# Designing a nanobody against a UTRA domain-containing protein

The target is a UTRA domain-containing protein from Pseudonocardiaceae, possibly a single domain of it: MLTVHQVRLRHEDELMAIPEVVAVTEHENAEMPLIRVFITGRPQRARIPAVLDGYPVEVLIRRKRPF

The starting nanobody, numbered sequentially along its chain: QVQLVESGGGLVQAGGSLRLSCAASGRTLSDYVVGWFRQAPGKEREIVGAILVASGKTYYADSVRGRVTISRDYAQNTVYLQMNSLKPEDTAVYYCAAALYYSLDELPSPGLYQYWGQGTQVTVSS

A model of the two together, with the target as the first chain:
Amino acid sequence: MLTVHQVRLRHEDELMAIPEVVAVTEHENAEMPLIRVFITGRPQRARIPAVLDGYPVEVLIRRKRPF
Amino acid sequence: QVQLVESGGGLVQAGGSLRLSCAASGRTLSDYVVGWFRQAPGKEREIVGAILVASGKTYYADSVRGRVTISRDYAQNTVYLQMNSLKPEDTAVYYCAAALYYSLDELPSPGLYQYWGQGTQVTVSS
């Protein structure tokens, strides 16, 4: 069984190739490990799997940083 | 293939509450985003809310925010729509729908969802 870290590494390049995606992270919590996919805002039209290798995938909007 | 069946609809007085169920067979809902939609006579099908079943994260339409709650039960392979403070304007056929893939902008769109239930009628009298 893959860890959420291994699953993120397995899928990161594929997800980062989506133009709206700016980051992919793992959140390892003993109760609910998950992957987060950060996008630059709306509209976002690329469809992302709801689950990858048994871990939930949450899409979040990340505001562009001023730097 | 997943098959979806809604239940729990009926006649209820204004101010009342109702819980709808979306029971799935064929596959576990844990791989899906599930959306609840409704369609009143003469209107287009509209989103009520959605849930990422595996994480439990929910999204709600502004028109129902604060009055509805979407939840899931893994053991029953079922998603629920709890509706409170019902109004005659909530009268509609309610549908659940499921998709393996999603985007935030498409969650309200029926075209995102691949699998649909047959619907359950909710009628709210004054």
């Amino acid at each position: 069984m893959l860890t959420v870290h291994q699953v993120r590494l397995r899928h990161e390049d594929e997800l980062m190739a989506i133009p709206e995606v700016v980051a992919v992270t793992e959140h390892e919590n003993a109760e609910m490990p998950l992957i987060r996919v950060f996008i630059t805002g709306r509209p976002q039209r690329a469809r992302i799997p709801a689950v990858l290798d048994g871990y939930p995938v949450e899409v979040l909007i990340r505001r562009k940083r001023p730097f | 293939q997943v098959q979806l069946v809604e239940s729990g609809g009926g006649l209820v007085q204004a101010g009342g509450s109702l819980r709808l169920s979306c029971a799935a067979s064929g596959r576990t809902l844990s791989d899906y985003v599930v959306g609840w939609f409704r369609q009143a006579p003469g209107k287009e099908r509209e989103i009520v809310g959605a849930i990422l079943v595996a994480s439990g994260k929910t999204y709600y339409a502004d028109s129902v925010r604060g009055r509805v709650t979407i939840s899931r039960d893994y053991a029953q392979n079922t998603v629920y729509l709890q509706m409170n403070s019902l109004k005659p304007e909530d009268t509609a056929v309610y549908y659940c729908a499921a998709a393996l893939y999603y985007s935030l902008d498409e969650l309200p769109s029926p075209g995102l969802y691949q699998y649909w239930g047959q619907g359950t009628q909710v009628t709210v009298s004054s």

All structures and binding outcomes here are computational predictions, and none has been measured.

## CDR2 beside the target strand

Binder S55 touches target P56 and hydrogen-bonds to target E58. Is the S55L variant predicted to bind more strongly or more weakly than the starting design?

Result: More strongly, and it becomes the running best. L55 rests against both residues, while binder K57 now forms a salt bridge with E58. These gains plausibly outweigh the lost hydrogen bond.

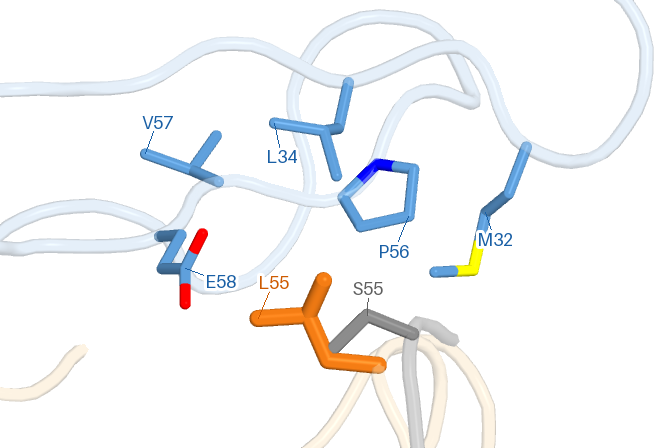
S55L beside target P56 and E58, with the old side chain gray, the new one orange and target residues blue. The close-ups each come from a single predicted structure, whose polar contacts are dashed; the text goes by what most predictions agree on, which may be fewer bonds.

## CDR3 along the target loop

Binder S103 touches target Q44 and R45 and hydrogen-bonds to the Q44 backbone. What consequence would you predict for target engagement from S103E?

Result: Probably much weaker engagement. No reliable binding arrangement emerges. Glutamate may be too large this close to the loop.

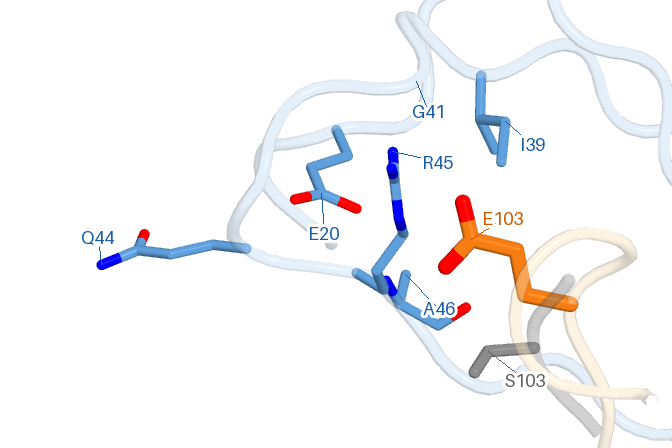
S103E near target Q44, R45 and A46.

Binder L55 contacts target P56 and E58, and binder L112 contacts target R47. Does combining L55A and L112Y outperform the running best?

Result: No; predicted binding is far weaker. The nanobody's placement is uncertain, and this variant alone cannot separate the two substitutions.

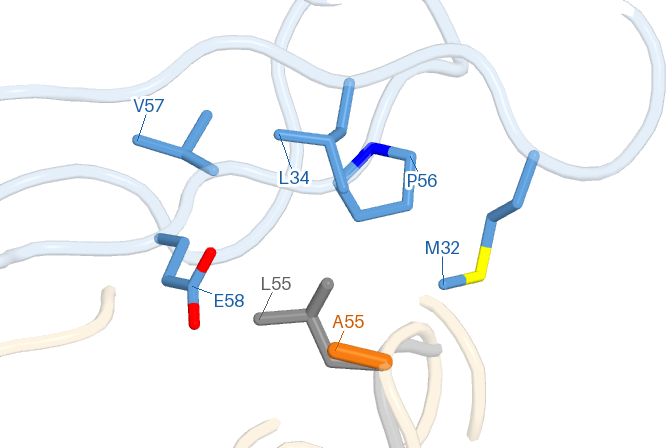
L55A near target P56 and E58, overlaid on the earlier pose.

Binder Y101 lies against target R47, I48 and P49. Suppose Y101V is introduced: what happens to binding?

Result: It is expected to weaken greatly. The modelled complex is unreliable. Short, branched valine probably cannot span this stretch of loop.

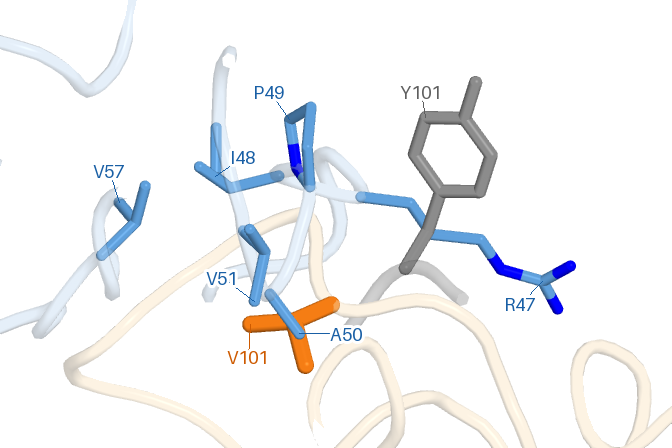
Y101V near target R47, I48 and P49, overlaid on the earlier pose.

Binder L112 leans on target R47. What does L112Y alone do to binding?

Result: It sharply weakens predicted binding, leaving no dependable pose. The ring may crowd R47, and this substitution could by itself account for the earlier loss with L55A.

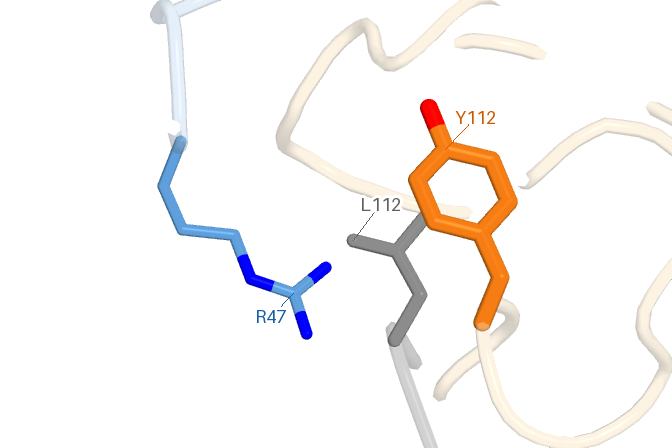
L112Y beside target R47.

Binder Y102 pairs backbones with target I48, touches A50 and V59, and hydrogen-bonds to the V57 and V59 backbones. Neighboring S103 meets target Q44 and R45. Does Y102L with S103A give a stronger or a weaker binder than the running best?

Result: A much weaker one, by prediction. No trustworthy pose emerges. Both side chains lose a hydroxyl, and position 102 loses its ring, but their contributions cannot be separated.

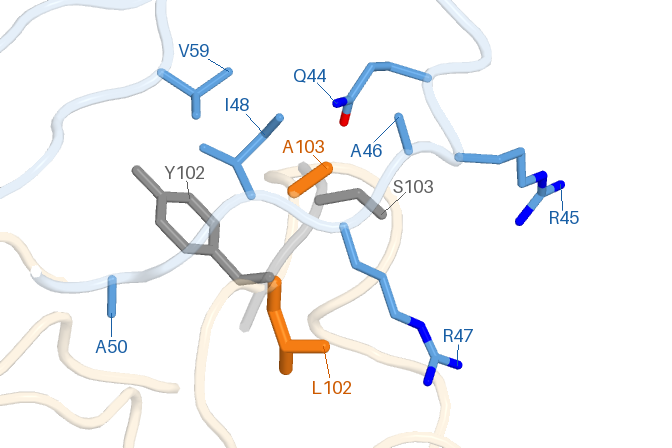
Y102L and S103A near target Q44, I48 and V59, overlaid on the earlier pose.

Binder L100 shares a backbone-to-backbone hydrogen bond with target A50. What would you predict for engagement after L100V?

Result: Probably far weaker engagement, with the placement unresolved. The contacts do not explain this, since valine can make the same bond.

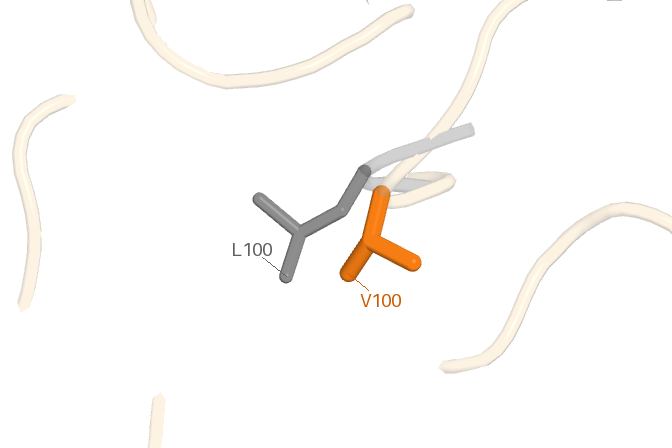
L100V overlaid on the earlier pose, with no target residue close enough to draw.

Binder D31, in CDR1, grazes target A50 and V51, while binder Y102 bridges the target's loop and strand. Does D31L with Y102E outperform the running best?

Result: No; it is predicted to bind far more weakly and cannot be placed reliably. A charge beside nonpolar target A50 and V59 is a plausible cause, although D31L may contribute.

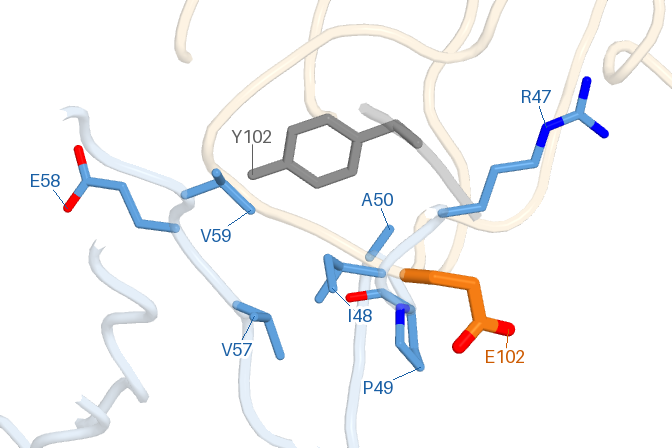
Y102E near target A50, V57 and V59, overlaid on the earlier pose.

## Around target R47 and the flank of CDR3

Binder L112 offers target R47 an aliphatic surface. What does L112F do to binding?

Result: It greatly weakens predicted binding. F112 still touches R47, but binder E106 loses its salt bridge to that arginine, and binder D105 no longer rests against target Q44. Together with L112Y, this suggests that aromatic bulk disturbs the site.

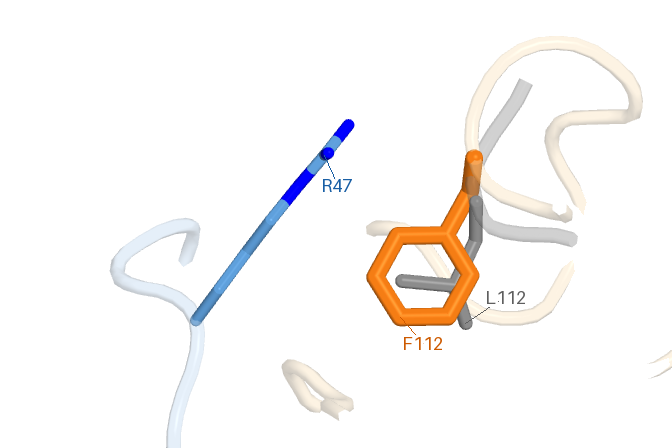
L112F beside target R47.

Suppose S103V replaces the binder serine that hydrogen-bonds to the target Q44 backbone. What happens to binding?

Result: It is expected to weaken severely. V103 touches target Q44, R45 and R47, yet binder K57 and E106 lose their salt bridges and D105 its packing with Q44. As with glutamate, the larger side chain may not fit.

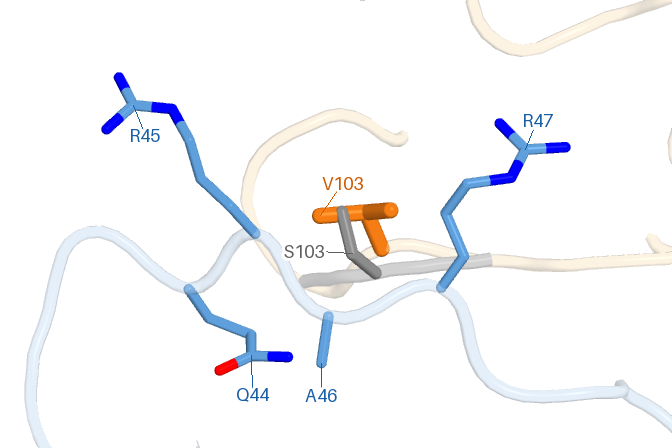
S103V beside target Q44, R45 and R47.

Binder P110 has no consistent contact with the target. Which better describes the P110E variant: stronger than the running best, or weaker?

Result: Far weaker in predicted binding, with no settled pose. Direct contacts offer no explanation; proline may help hold CDR3 in shape.

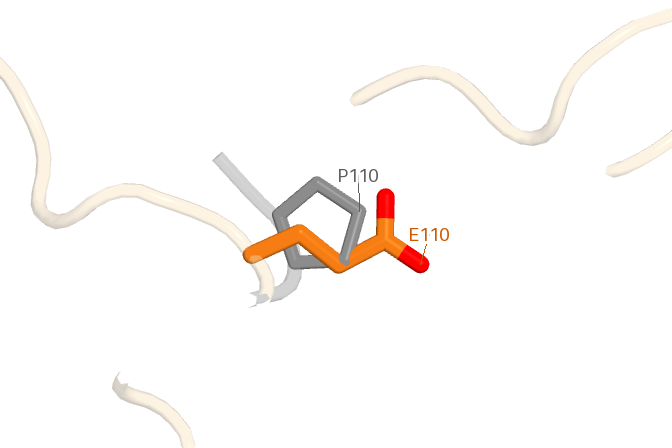
P110E overlaid on the earlier pose, with no target residue near enough to show.

## The target strand from P56 to I61

Binder L104 touches target V59 and I61, and its backbone hydrogen-bonds to target Q44. What consequence would you predict for L104P?

Result: Probably stronger engagement, and L104P joins S55L in the running best. P104 keeps the V59 and I61 contacts. Binder L55, D105 and E106 gain packing against target L34, I61 and R47, respectively, while binder S103 releases Q44 and R45. Proline may favorably reshape CDR3 despite the lost hydrogen bonds.

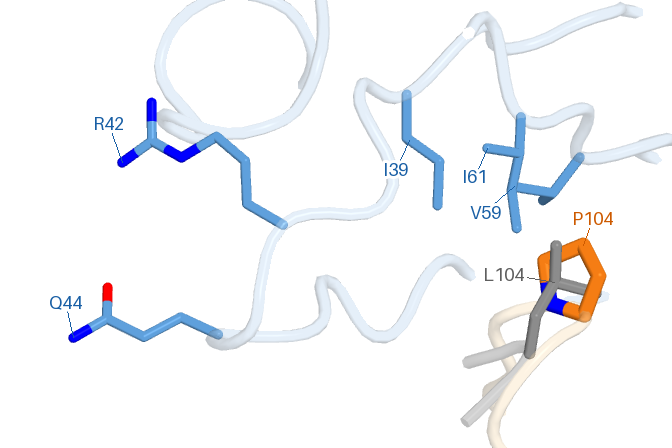
L104P near target Q44, V59 and I61.

Binder P104 now sits against target V59 and I61. Does P104E outperform the running best?

Result: No; computed binding is far weaker. E104 only brushes V59, and binder D105 trades its I61 contact for a hydrogen bond to the target Q44 backbone. This nonpolar patch appears to suit leucine or proline much better than a carboxylate.

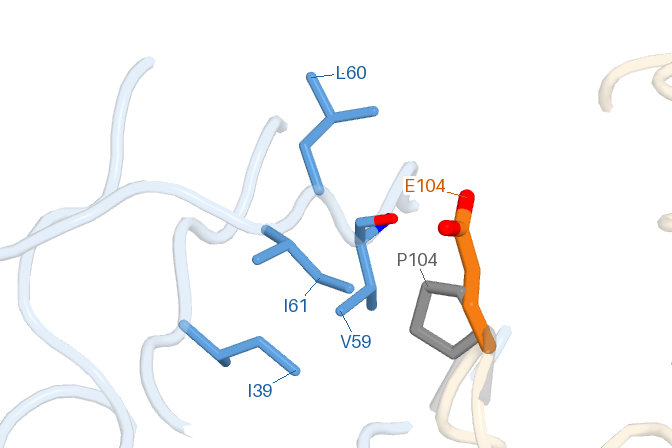
P104E near target V59 and I61.

Binder L55 now touches target L34, P56 and E58. Suppose L55S restores the original serine: what happens to binding?

Result: It is predicted to weaken. S55 touches target M32 and P56, and binder K57 gains packing against target E58. Leucine's larger nonpolar surface again seems the better fit.

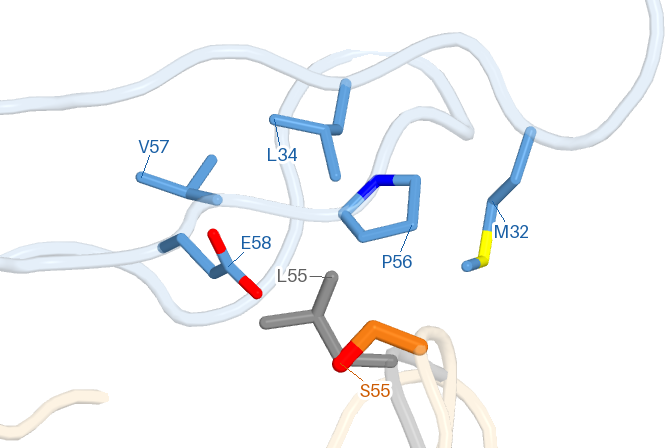
L55S near target M32, L34, P56 and E58.

Binder L100 and Y102 pair backbones with target A50 and I48, respectively. What do L100R and Y102S together do to binding?

Result: They weaken predicted binding drastically, and the bound arrangement is uncertain. Serine probably cannot reach the strand as tyrosine does, but the arginine may also be costly.

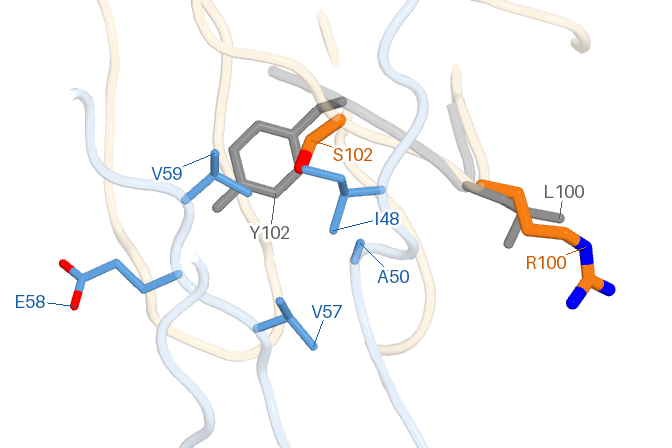
L100R and Y102S with target I48, A50 and V59.

Binder Y102 directs its hydroxyl at the backbones of target V57 and V59. Is the Y102F variant a stronger binder than the running best, or a weaker one?

Result: A weaker one, as modelled. F102 keeps its contacts with target I48, A50 and V59 but loses the hydrogen bonds to the strand. Binder L55 also leaves target L34, and binder P104 and Q44's neighbor on the binder, D105, leave target I61. The hydroxyl likely helps seat the nanobody.

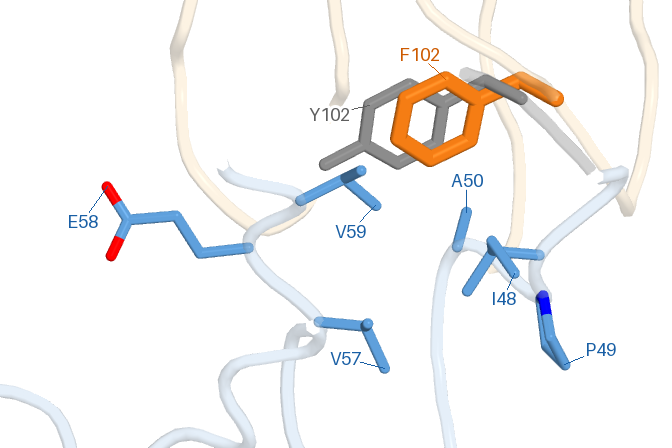
Y102F near target I48, V57 and V59.

## CDR3 between the loop and the strand

Binder Y101 covers target R47, I48 and P49, while binder D105 now touches target R45 and I61. What would you predict for Y101M with D105Q?

Result: Probably stronger engagement, and both substitutions enter the running best. M101 preserves the loop contacts, suggesting that reach matters more than aromaticity. Q105 touches target Q44 and I61 and hydrogen-bonds to the G41 backbone, while binder S103 gains a hydrogen bond to the target A46 backbone. Neither substitution can be credited alone.

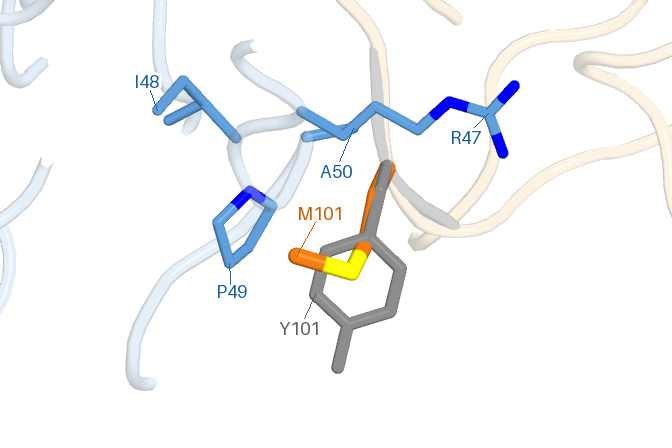
Y101M beside target R47, I48 and P49.

Binder L100 bonds to the target A50 backbone, and binder E106 forms a salt bridge with target R47. Does L100F with E106K outperform the running best?

Result: No; it is expected to bind much more weakly. The pose changes, with F100 against target R47 and K106 against target I61. Reversing the charge opposite R47 may drive the shift, but L100F could also matter.

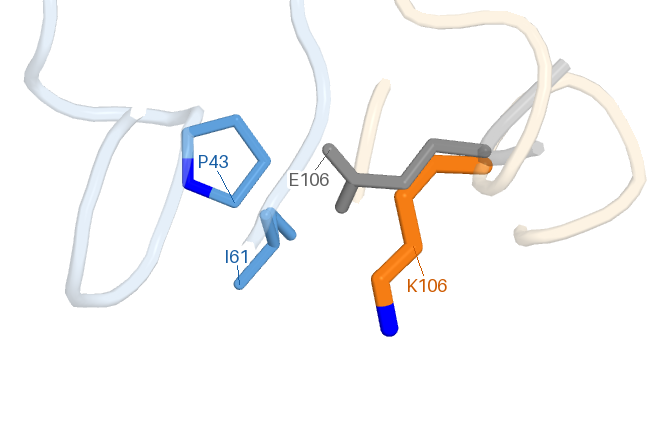
E106K near target P43 and I61, with the old binder overlaid on the new pose.

## The whole interface

The best design carries S55L, Y101M, L104P and D105Q. Its interface is modelled with confidence, and its predicted binding is far better than that of the starting design.

Its sequence is: QVQLVESGGGLVQAGGSLRLSCAASGRTLSDYVVGWFRQAPGKEREIVGAILVALGKTYYADSVRGRVTISRDYAQNTVYLQMNSLKPEDTAVYYCAAALMYSPQELPSPGLYQYWGQGTQVTVSS

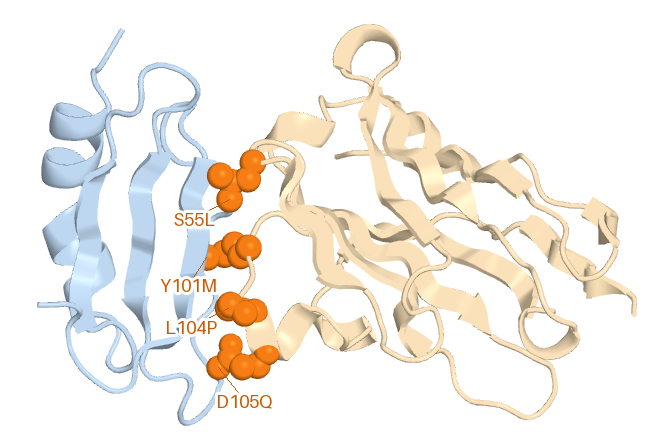
The final complex, with the target pale blue, the binder pale orange and side chains that differ from the start as orange spheres.

The predictions favor a CDR3 that links the target's loop to its strand. Binder Y102 is central, with its ring against target A50 and V59 and its hydroxyl bonded to the strand backbone. Around it they favor leucine at 100, a long side chain such as methionine or tyrosine at 101, a small serine at 103 and proline at 104 over target V59. Glutamine at 105 is favored in combination with M101.

Target R47 appears best served by acidic binder E106 and aliphatic L112, with P110 retained, possibly for loop shape. In CDR2, the predictions favor L55 against target P56 and E58, alongside binder K57 as the salt-bridge partner of E58.

They disfavor removing the binder's Y102 hydroxyl, placing valine at 100, 101 or 103, introducing glutamate at 103, 104 or 110, and putting an aromatic ring at 112.